# Mutating a helical minibinder against CtsR

The site on CtsR, a transcriptional regulator from Bacillota, poses a mixed chemical problem. Its helices present a largely nonpolar surface, bordered by charged side chains and a loop with exposed backbone. A binder has to cover the greasy part while accommodating the polar groups around it. All structures and binding effects here are computed rather than measured, and may be mistaken.

Target sequence: MWSLADEMENWIKELLGAAEEGVVELRRSELASRFSCVPSQVTYVLTTRFVPERGYRVESHRGAGGYIRIVKLPRTDCRARLASRVGNRLSEREALSLVADLCRAGLIDEAAGRYLALVLRDEALGLPAALAAEVRARMLFTLLANV

Starting binder: QRLREELSDEEREFAKAIFIRLSKTYFLALSGFRKQGRISYEEFERSMKSFFKIFRKFFDDEEVDAFRKALERLDEEESQ

A model of the two together, with the target as the first chain:
């Protein structure tokens, strides 16, 4: 069962998917009216669900009624932002979080993410933690270079 | 018209291709650790065994054998 926030998120994503340039302009009042919610709920969705880590940017503009511009970032921008989180060493927890973020950004599908994550686990790598972290970082850079 | 299951199959093949590239990255890292003395030969073999158990979840025996032979050739070349 979807929450109100989930419904609003999905609707905005559908609009972005249909937009040829990946840009949608809306008024906060239009969203609040459409979903019969308070403006603070709209702000919650925009600030938690449409963030650069997930492949979006929200621009707010003052004016009569105020409007927002939601932009779906190019895949290369998403890739670069995720790559900045990969250093020379990456823990299992950090790697699994990055794979999850790749899935949420649409760079890999959920099924692919689940089984790719299996090879990033300590039990698959079979190395002491410090060496596993080094290998995992190199593997994640390979993954990011190929999505 | 394309069906969702057809796109899903293509995405699965894409993921398998990436998995193969991740496996090569893993192997080269381990080979380097062994040559640098950071892991023993026993540790190298144990790690490779663990990794290939996971690999076999996604590939049939013929694919695994071909890949293993390719990695062995790569390791021999790096030893020259």
């Amino acid at each position: 069962m979807w929450s109100l926030a989930d419904e609003m998120e999905n609707w905005i994503k559908e609009l972005l998917g249909a937009a040829e340039e990946g840009v949608v302009e809306l008024r906060r009042s239009e969203l609040a009216s459409r979903f019969s919610c308070v403006p603070s709920q709209v702000t919650y969705v925009l600030t938690t669900r449409f963030v650069p880590e997930r492949g979006y940017r929200v621009e707010s503009h003052r004016g009569a009624g105020g409007y927002i511009r939601i932009v779906k970032l190019p895949r290369t921008d998403c890739r670069a932002r995720l790559a900045s989180r990969v250093g020379n060493r990456l823990s299992e927890r950090e790697a699994l979080s990055l794979v999850a973020d790749l899935c949420r950004a649409g760079l890999i599908d959920e099924a692919a993410g689940r089984y790719l994550a299996l090879v990033l686990r300590d039990e698959a790598l079979g190395l002491p933690a410090a060496l596993a972290a080094e290998v995992r970082a190199r593997m994640l850079f390979t993954l990011l270079a190929n999505v | 018209q394309r069906l969702r299951e057809e796109l899903s199959d293509e995405e699965r093949e894409f993921a398998k291709a990436i998995f193969i590239r991740l496996s090569k990255t893993y192997f080269l890292a381990l080979s380097g650790f062994r040559k640098q003395g950071r892991i023993s030969y026993e540790e190298f073999e144990r790690s490779m065994k663990s990794f290939f158990k996971i690999f076999r979840k996604f590939f049939d025996d013929e694919e695994v054998d071909a890949f293993r032979k390719a990695l062995e050739r790569l390791d021999e070349e790096e030893s020259q």

The 80-residue binder meets the site mainly through two helices. Below, residues numbered up to 80 are the binder's, and higher numbers are the target's. Each round mutates the incumbent, the best design so far.

## Round 1: R21Y

Applied to the incumbent, R21Y is predicted to disfavor binding. Arg21, on the first helix, packs against the target's Asn146 and hydrogen-bonds to it. Tyrosine keeps only the packing, and Tyr26 also loses its bond to the Leu125 backbone. The ring may disturb how the helix sits.

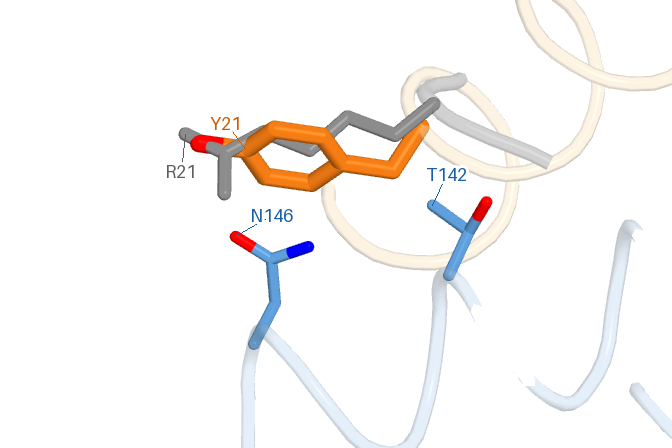
R21Y beside the target's Thr142 and Asn146, with the old side chain gray, the new one orange and target residues blue. Each close-up shows one of several predicted models, with close polar atoms joined by dashes; the text counts only contacts that most of the models share.

## Round 2: R21P

For R21P, the computed verdict is neutral, and Arg21 stays. Proline also touches Asn146 without hydrogen-bonding, so losing that bond cannot alone explain tyrosine's result. The contacts do not reveal why a residue that usually strains helices is tolerated.

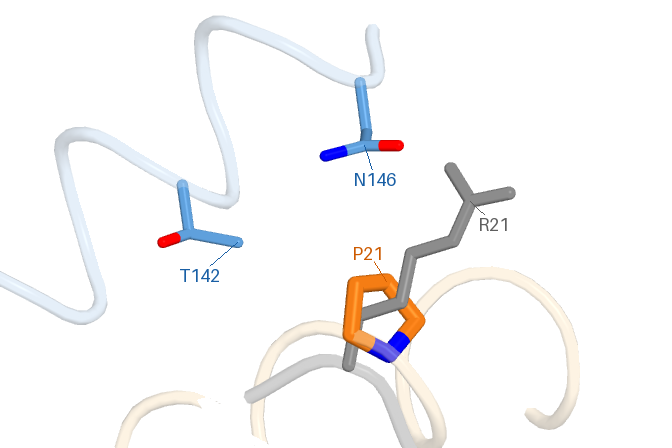
R21P beside the target's Thr142 and Asn146.

## Round 3: T25S

The binder with T25S is expected to underperform the incumbent. Thr25, midway along the first helix, packs on Arg138 and Met139 and hydrogen-bonds to Thr142. Serine keeps that bond and adds one to the Arg138 backbone, but no longer packs on Arg138. Threonine's methyl group probably supplies a fit that extra hydrogen bonding cannot replace.

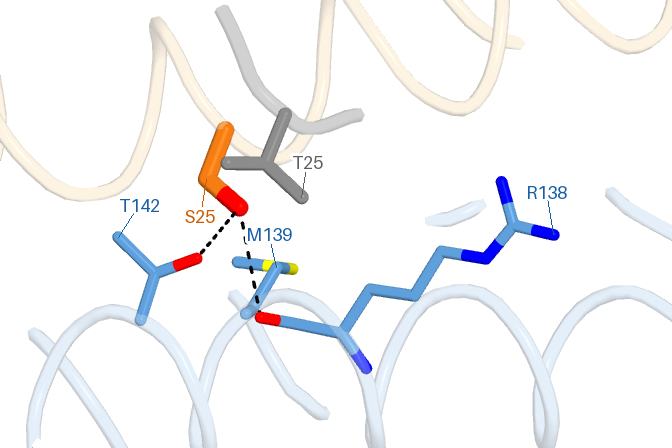
T25S with the target's Arg138, Met139 and Thr142.

## Round 4: F14N

F14N leaves predicted affinity about where it was and is not kept. Phe14, early in the first helix, only grazes Asn146 and Val147, while asparagine hydrogen-bonds to Asp109. Neither arrangement seems to contribute much.

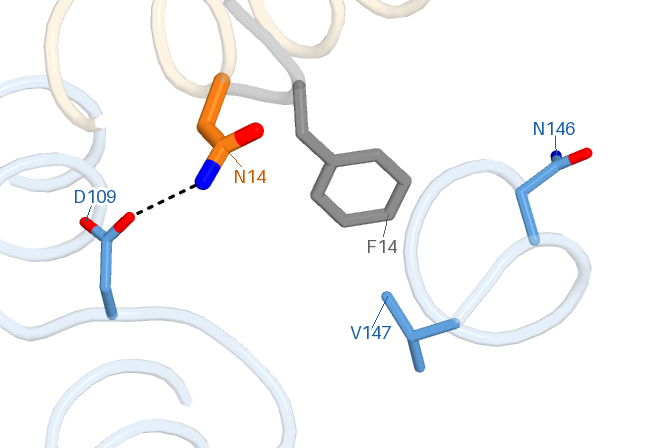
F14N with the target's Asp109, Asn146 and Val147.

## Round 5: F51L

In the model, F51L strongly disfavors binding. Phe51 reaches from the second helix to Val119 and Met139, and its backbone hydrogen-bonds to that of Ala124. With leucine, the complex has no reliable predicted arrangement, so new contacts cannot be read. The larger, flat ring plausibly anchors the nonpolar center.

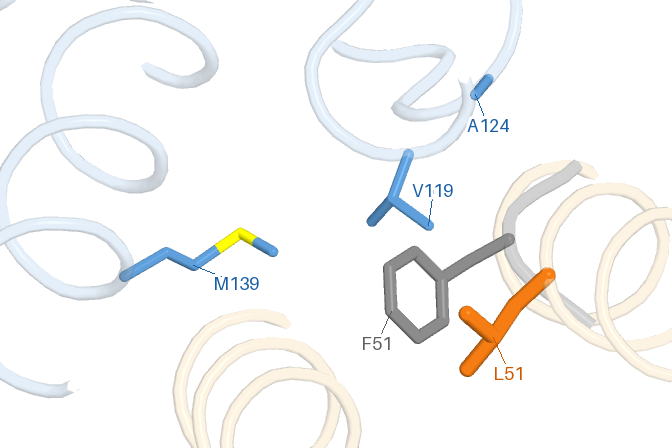
F51L with the target's Val119, Ala124 and Met139.

## Round 6: F33I

The predicted verdict on F33I is unfavorable. Phe33, late in the first helix, lies across Leu131, Glu134 and Val135. Isoleucine reaches only Leu131, suggesting that a compact, branched side chain cannot cover this broad patch.

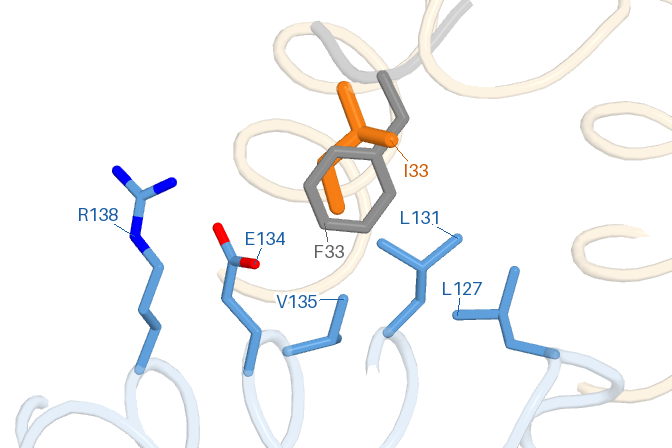
F33I with the target's Leu127, Leu131, Glu134, Val135 and Arg138.

## Round 7: G32E

The binder with G32E is predicted to outbind the incumbent, and replaces it. Gly32 has no lasting target contact, whereas glutamate forms a salt bridge with Arg138. That charge pairing is the likely benefit, though replacing a flexible glycine may also steady the first helix.

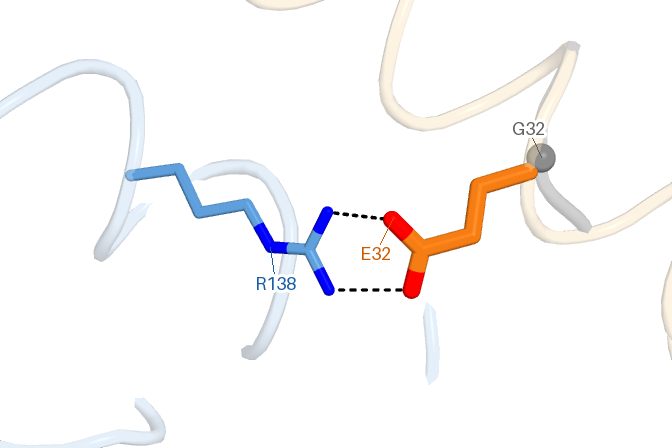
G32E beside the target's Arg138.

## Round 8: E6Y and R21H

Together, E6Y and R21H lower computed affinity. Glu6, in the binder's opening loop, forms a salt bridge with Arg114, while the uncharged tyrosine finds no stable partner. His21 gives up the hydrogen bond to Asn146 and merely brushes it and Thr142. Either mutation could be responsible.

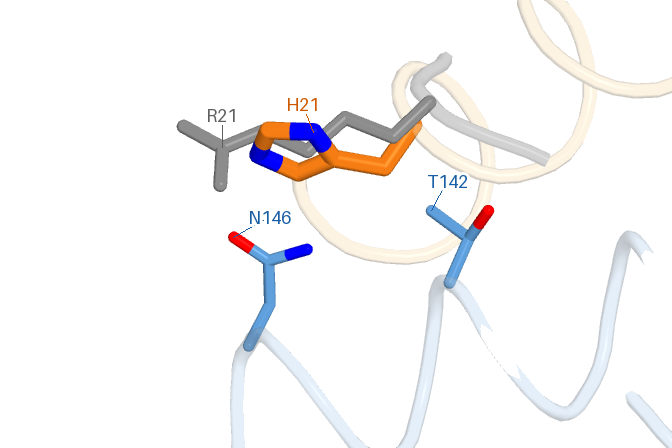
R21H beside the target's Thr142 and Asn146.

## Round 9: R21N and Y26M

Applied to the incumbent, R21N with Y26M is expected to disfavor binding. The shorter Asn21 loses touch with Asn146. On the same helix, Tyr26 packs on Leu125, Val135 and Met139 and hydrogen-bonds to the Leu125 backbone. Methionine drops that bond and the Val135 contact. Reduced coverage may be the cost, but the mutations' effects cannot be separated.

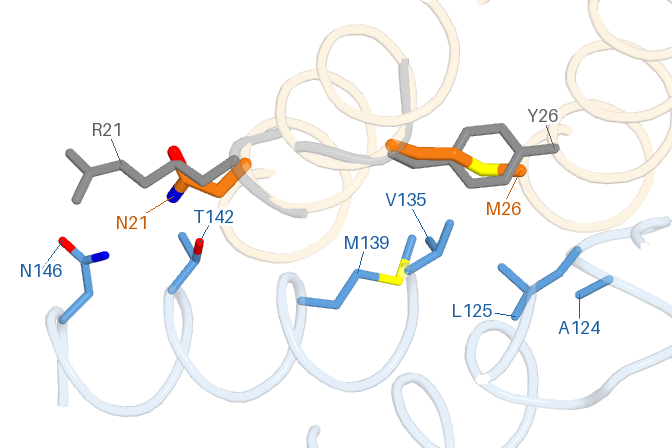
Y26M and R21N with the target's Ala124, Leu125, Val135, Met139, Thr142 and Asn146.

## Round 10: A15L and F19M

For A15L with F19M, the modelled verdict is favorable, and both carry forward. Ala15 makes no consistent contact in the incumbent, but leucine reaches Tyr115 and Leu116. One helical turn away, Met19 keeps phenylalanine's contact with Val119 and gives up Tyr115. The pair may fill this nonpolar stretch more snugly, though neither earns the credit alone.

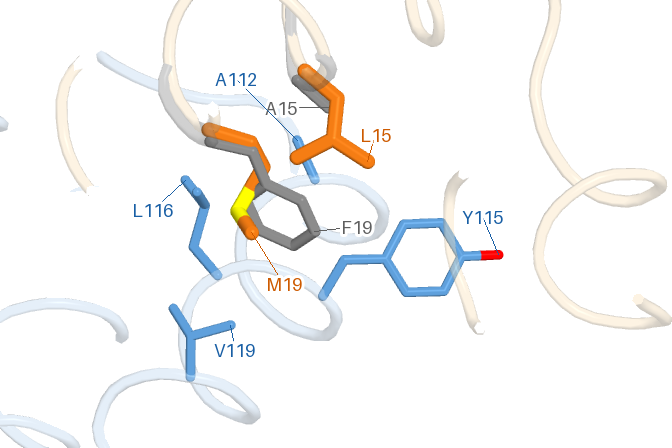
A15L and F19M with the target's Ala112, Tyr115, Leu116 and Val119.

## Round 11: A29K

The binder with A29K roughly matches the incumbent in predicted binding, so Ala29 stays. Alanine, on the first helix, touches Val135 and Arg138. Lysine touches only Arg138, placing like charges close together, and the Glu32 salt bridge disappears. Why this costs so little is unclear, which cautions against crediting that bridge for the whole G32E gain.

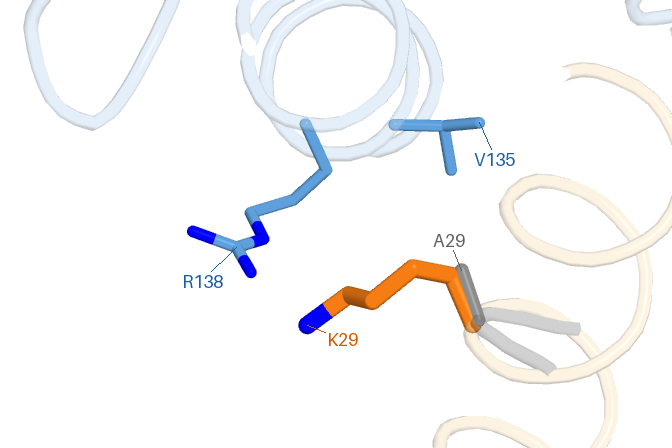
A29K beside the target's Val135 and Arg138.

## Round 12: Y26E

Y26E lowers predicted affinity. Glutamate keeps the Val135 contact but loses tyrosine's packing on Leu125 and Met139, along with the bond to the Leu125 backbone. A carboxylate is probably costly to bury among these nonpolar side chains, and it covers less of them.

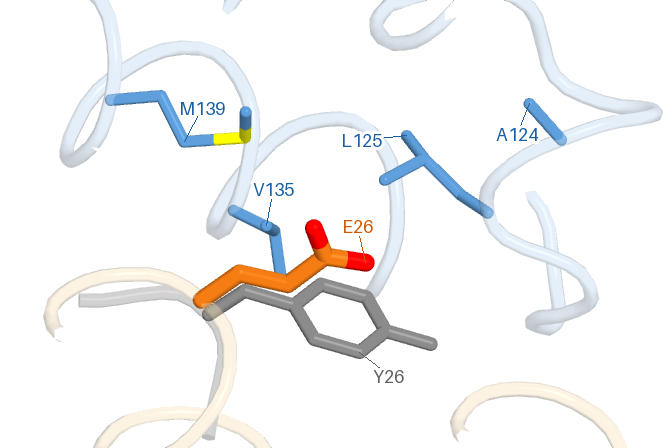
Y26E with the target's Ala124, Leu125, Val135 and Met139.

## Round 13: Y26W

Applied to the incumbent, Y26W is predicted to favor binding and is kept. Tryptophan packs on Val135 and Met139 but gives up both the packing and the hydrogen bond at Leu125. Meanwhile Ser47, on the second helix, shifts its bond from the backbone of Gly126 to that of Leu125. Taken with methionine and glutamate, this suggests that a broad aromatic surface matters more at position 26 than tyrosine's hydroxyl.

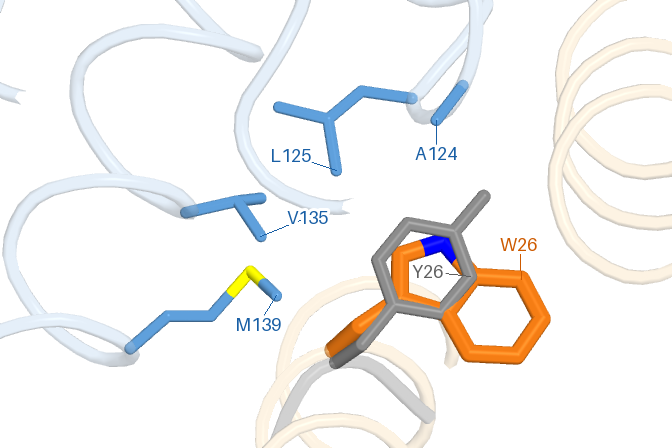
Y26W with the target's Ala124, Leu125, Val135 and Met139.

## Round 14: T25A

The computed verdict on T25A is unfavorable. Alanine still touches Met139 but loses the Arg138 packing and the hydrogen bond to Thr142. Since serine also falls short, the position seems to need threonine's branched shape, probably along with its hydroxyl.

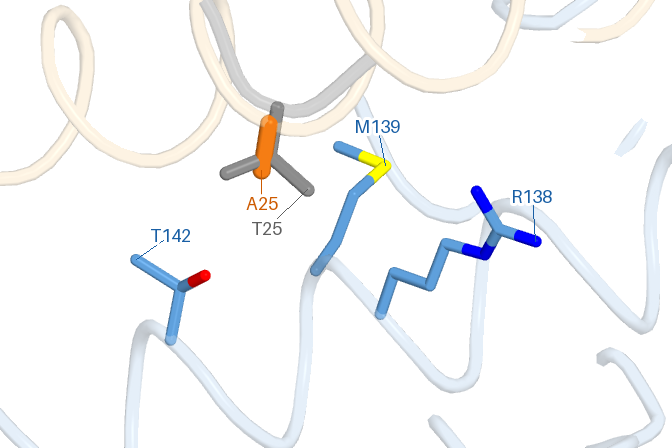
T25A with the target's Arg138, Met139 and Thr142.

## Round 15: R4N and S50T

The binder with R4N and S50T is expected to match the incumbent, and neither mutation is retained. Position 4, in the opening loop, has no settled target contact with either residue. Ser50, on the second helix, only skims Glu123, Ala124 and Gly126, while threonine packs on Ala124 and hydrogen-bonds to its backbone. The added contacts bring no evident net gain.

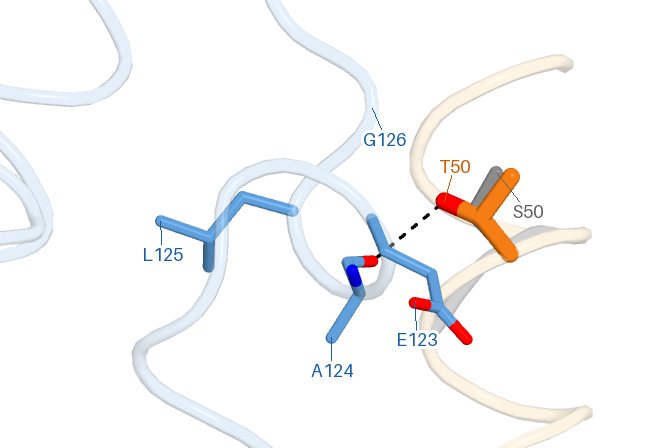
S50T with the target's Glu123, Ala124, Leu125 and Gly126.

## Round 16: T25A and S47A

Combined, T25A and S47A reduce modelled affinity. Ala25 scarcely reaches Arg138, Met139 or Thr142. Ala47 keeps serine's packing on Leu127 and adds Gly126, but loses the bond to the Leu125 backbone. Because T25A is unfavorable by itself, the effect of S47A remains uncertain.

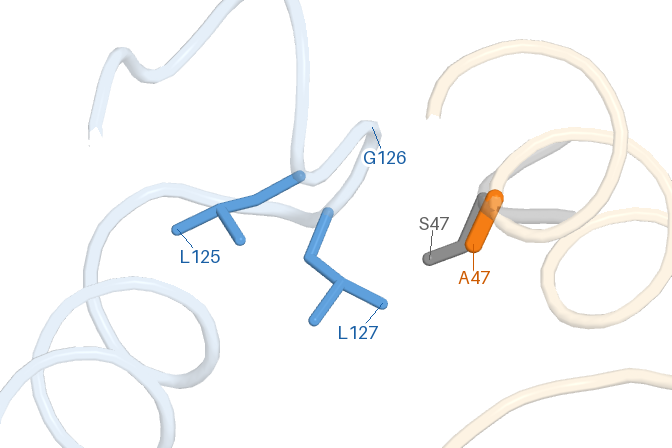
S47A beside the target's Leu125, Gly126 and Leu127.

## Round 17: R21H and S47P

Applied to the incumbent, R21H with S47P is predicted to disfavor binding strongly. This time His21 keeps the hydrogen bond to Asn146 and packs against it. Pro47 touches Gly126 and Leu127 but loses the bond to Leu125, and Phe51 no longer packs on Leu125 or Met139. Proline may distort the second helix and unseat Phe51, although histidine could share the blame.

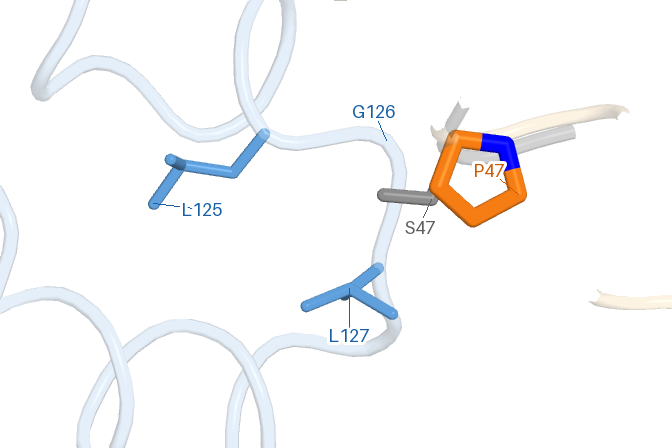
S47P beside the target's Leu125, Gly126 and Leu127.

## The resulting design

The best design is the incumbent from round 13, carrying A15L, F19M, Y26W and G32E. It is predicted to bind far better than the starting binder, and its interface is modelled with confidence.

Final binder: QRLREELSDEEREFLKAIMIRLSKTWFLALSEFRKQGRISYEEFERSMKSFFKIFRKFFDDEEVDAFRKALERLDEEESQ

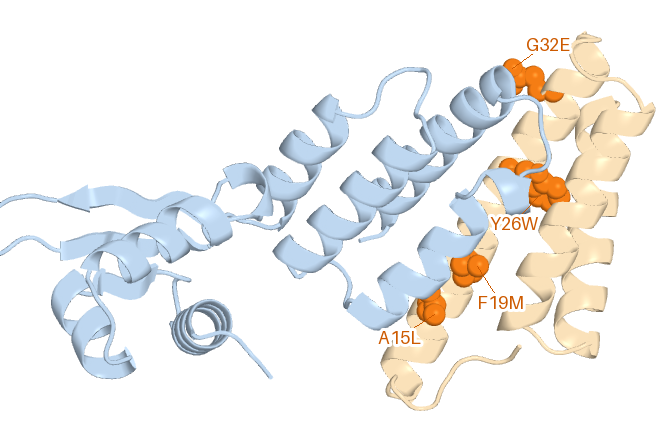
The whole final complex, with the target pale blue, the binder pale orange and side chains that differ from the start as orange spheres.

## What CtsR wants from a binder

The predictions favor large aromatic side chains over the nonpolar surface: Phe51 against Val119 and Met139, Trp26 against Val135 and Met139, and Phe33 across Leu131, Glu134 and Val135. Leu15 and Met19, favored as a pair, cover the stretch from Ala112 to Val119. Leu22, Ile54 and Phe58 add packing but are untested.

Among polar residues, the predictions favor threonine at 25, facing Thr142, and glutamate at 32, facing Arg138. Glu6 near Arg114 and Ser47 against the target's loop are reasonable to keep, though neither is tested alone. Arg21 is matched by proline but never bettered, and positions 4, 14, 29 and 50 appear tolerant of the mutations tried.

The modelled results argue against smaller aliphatic replacements at 33 or 51, an acid at 26, trimming Thr25, tyrosine at 21 and, less certainly, proline at 47. Overall, they reward well-fitted nonpolar coverage more consistently than an extra hydrogen bond.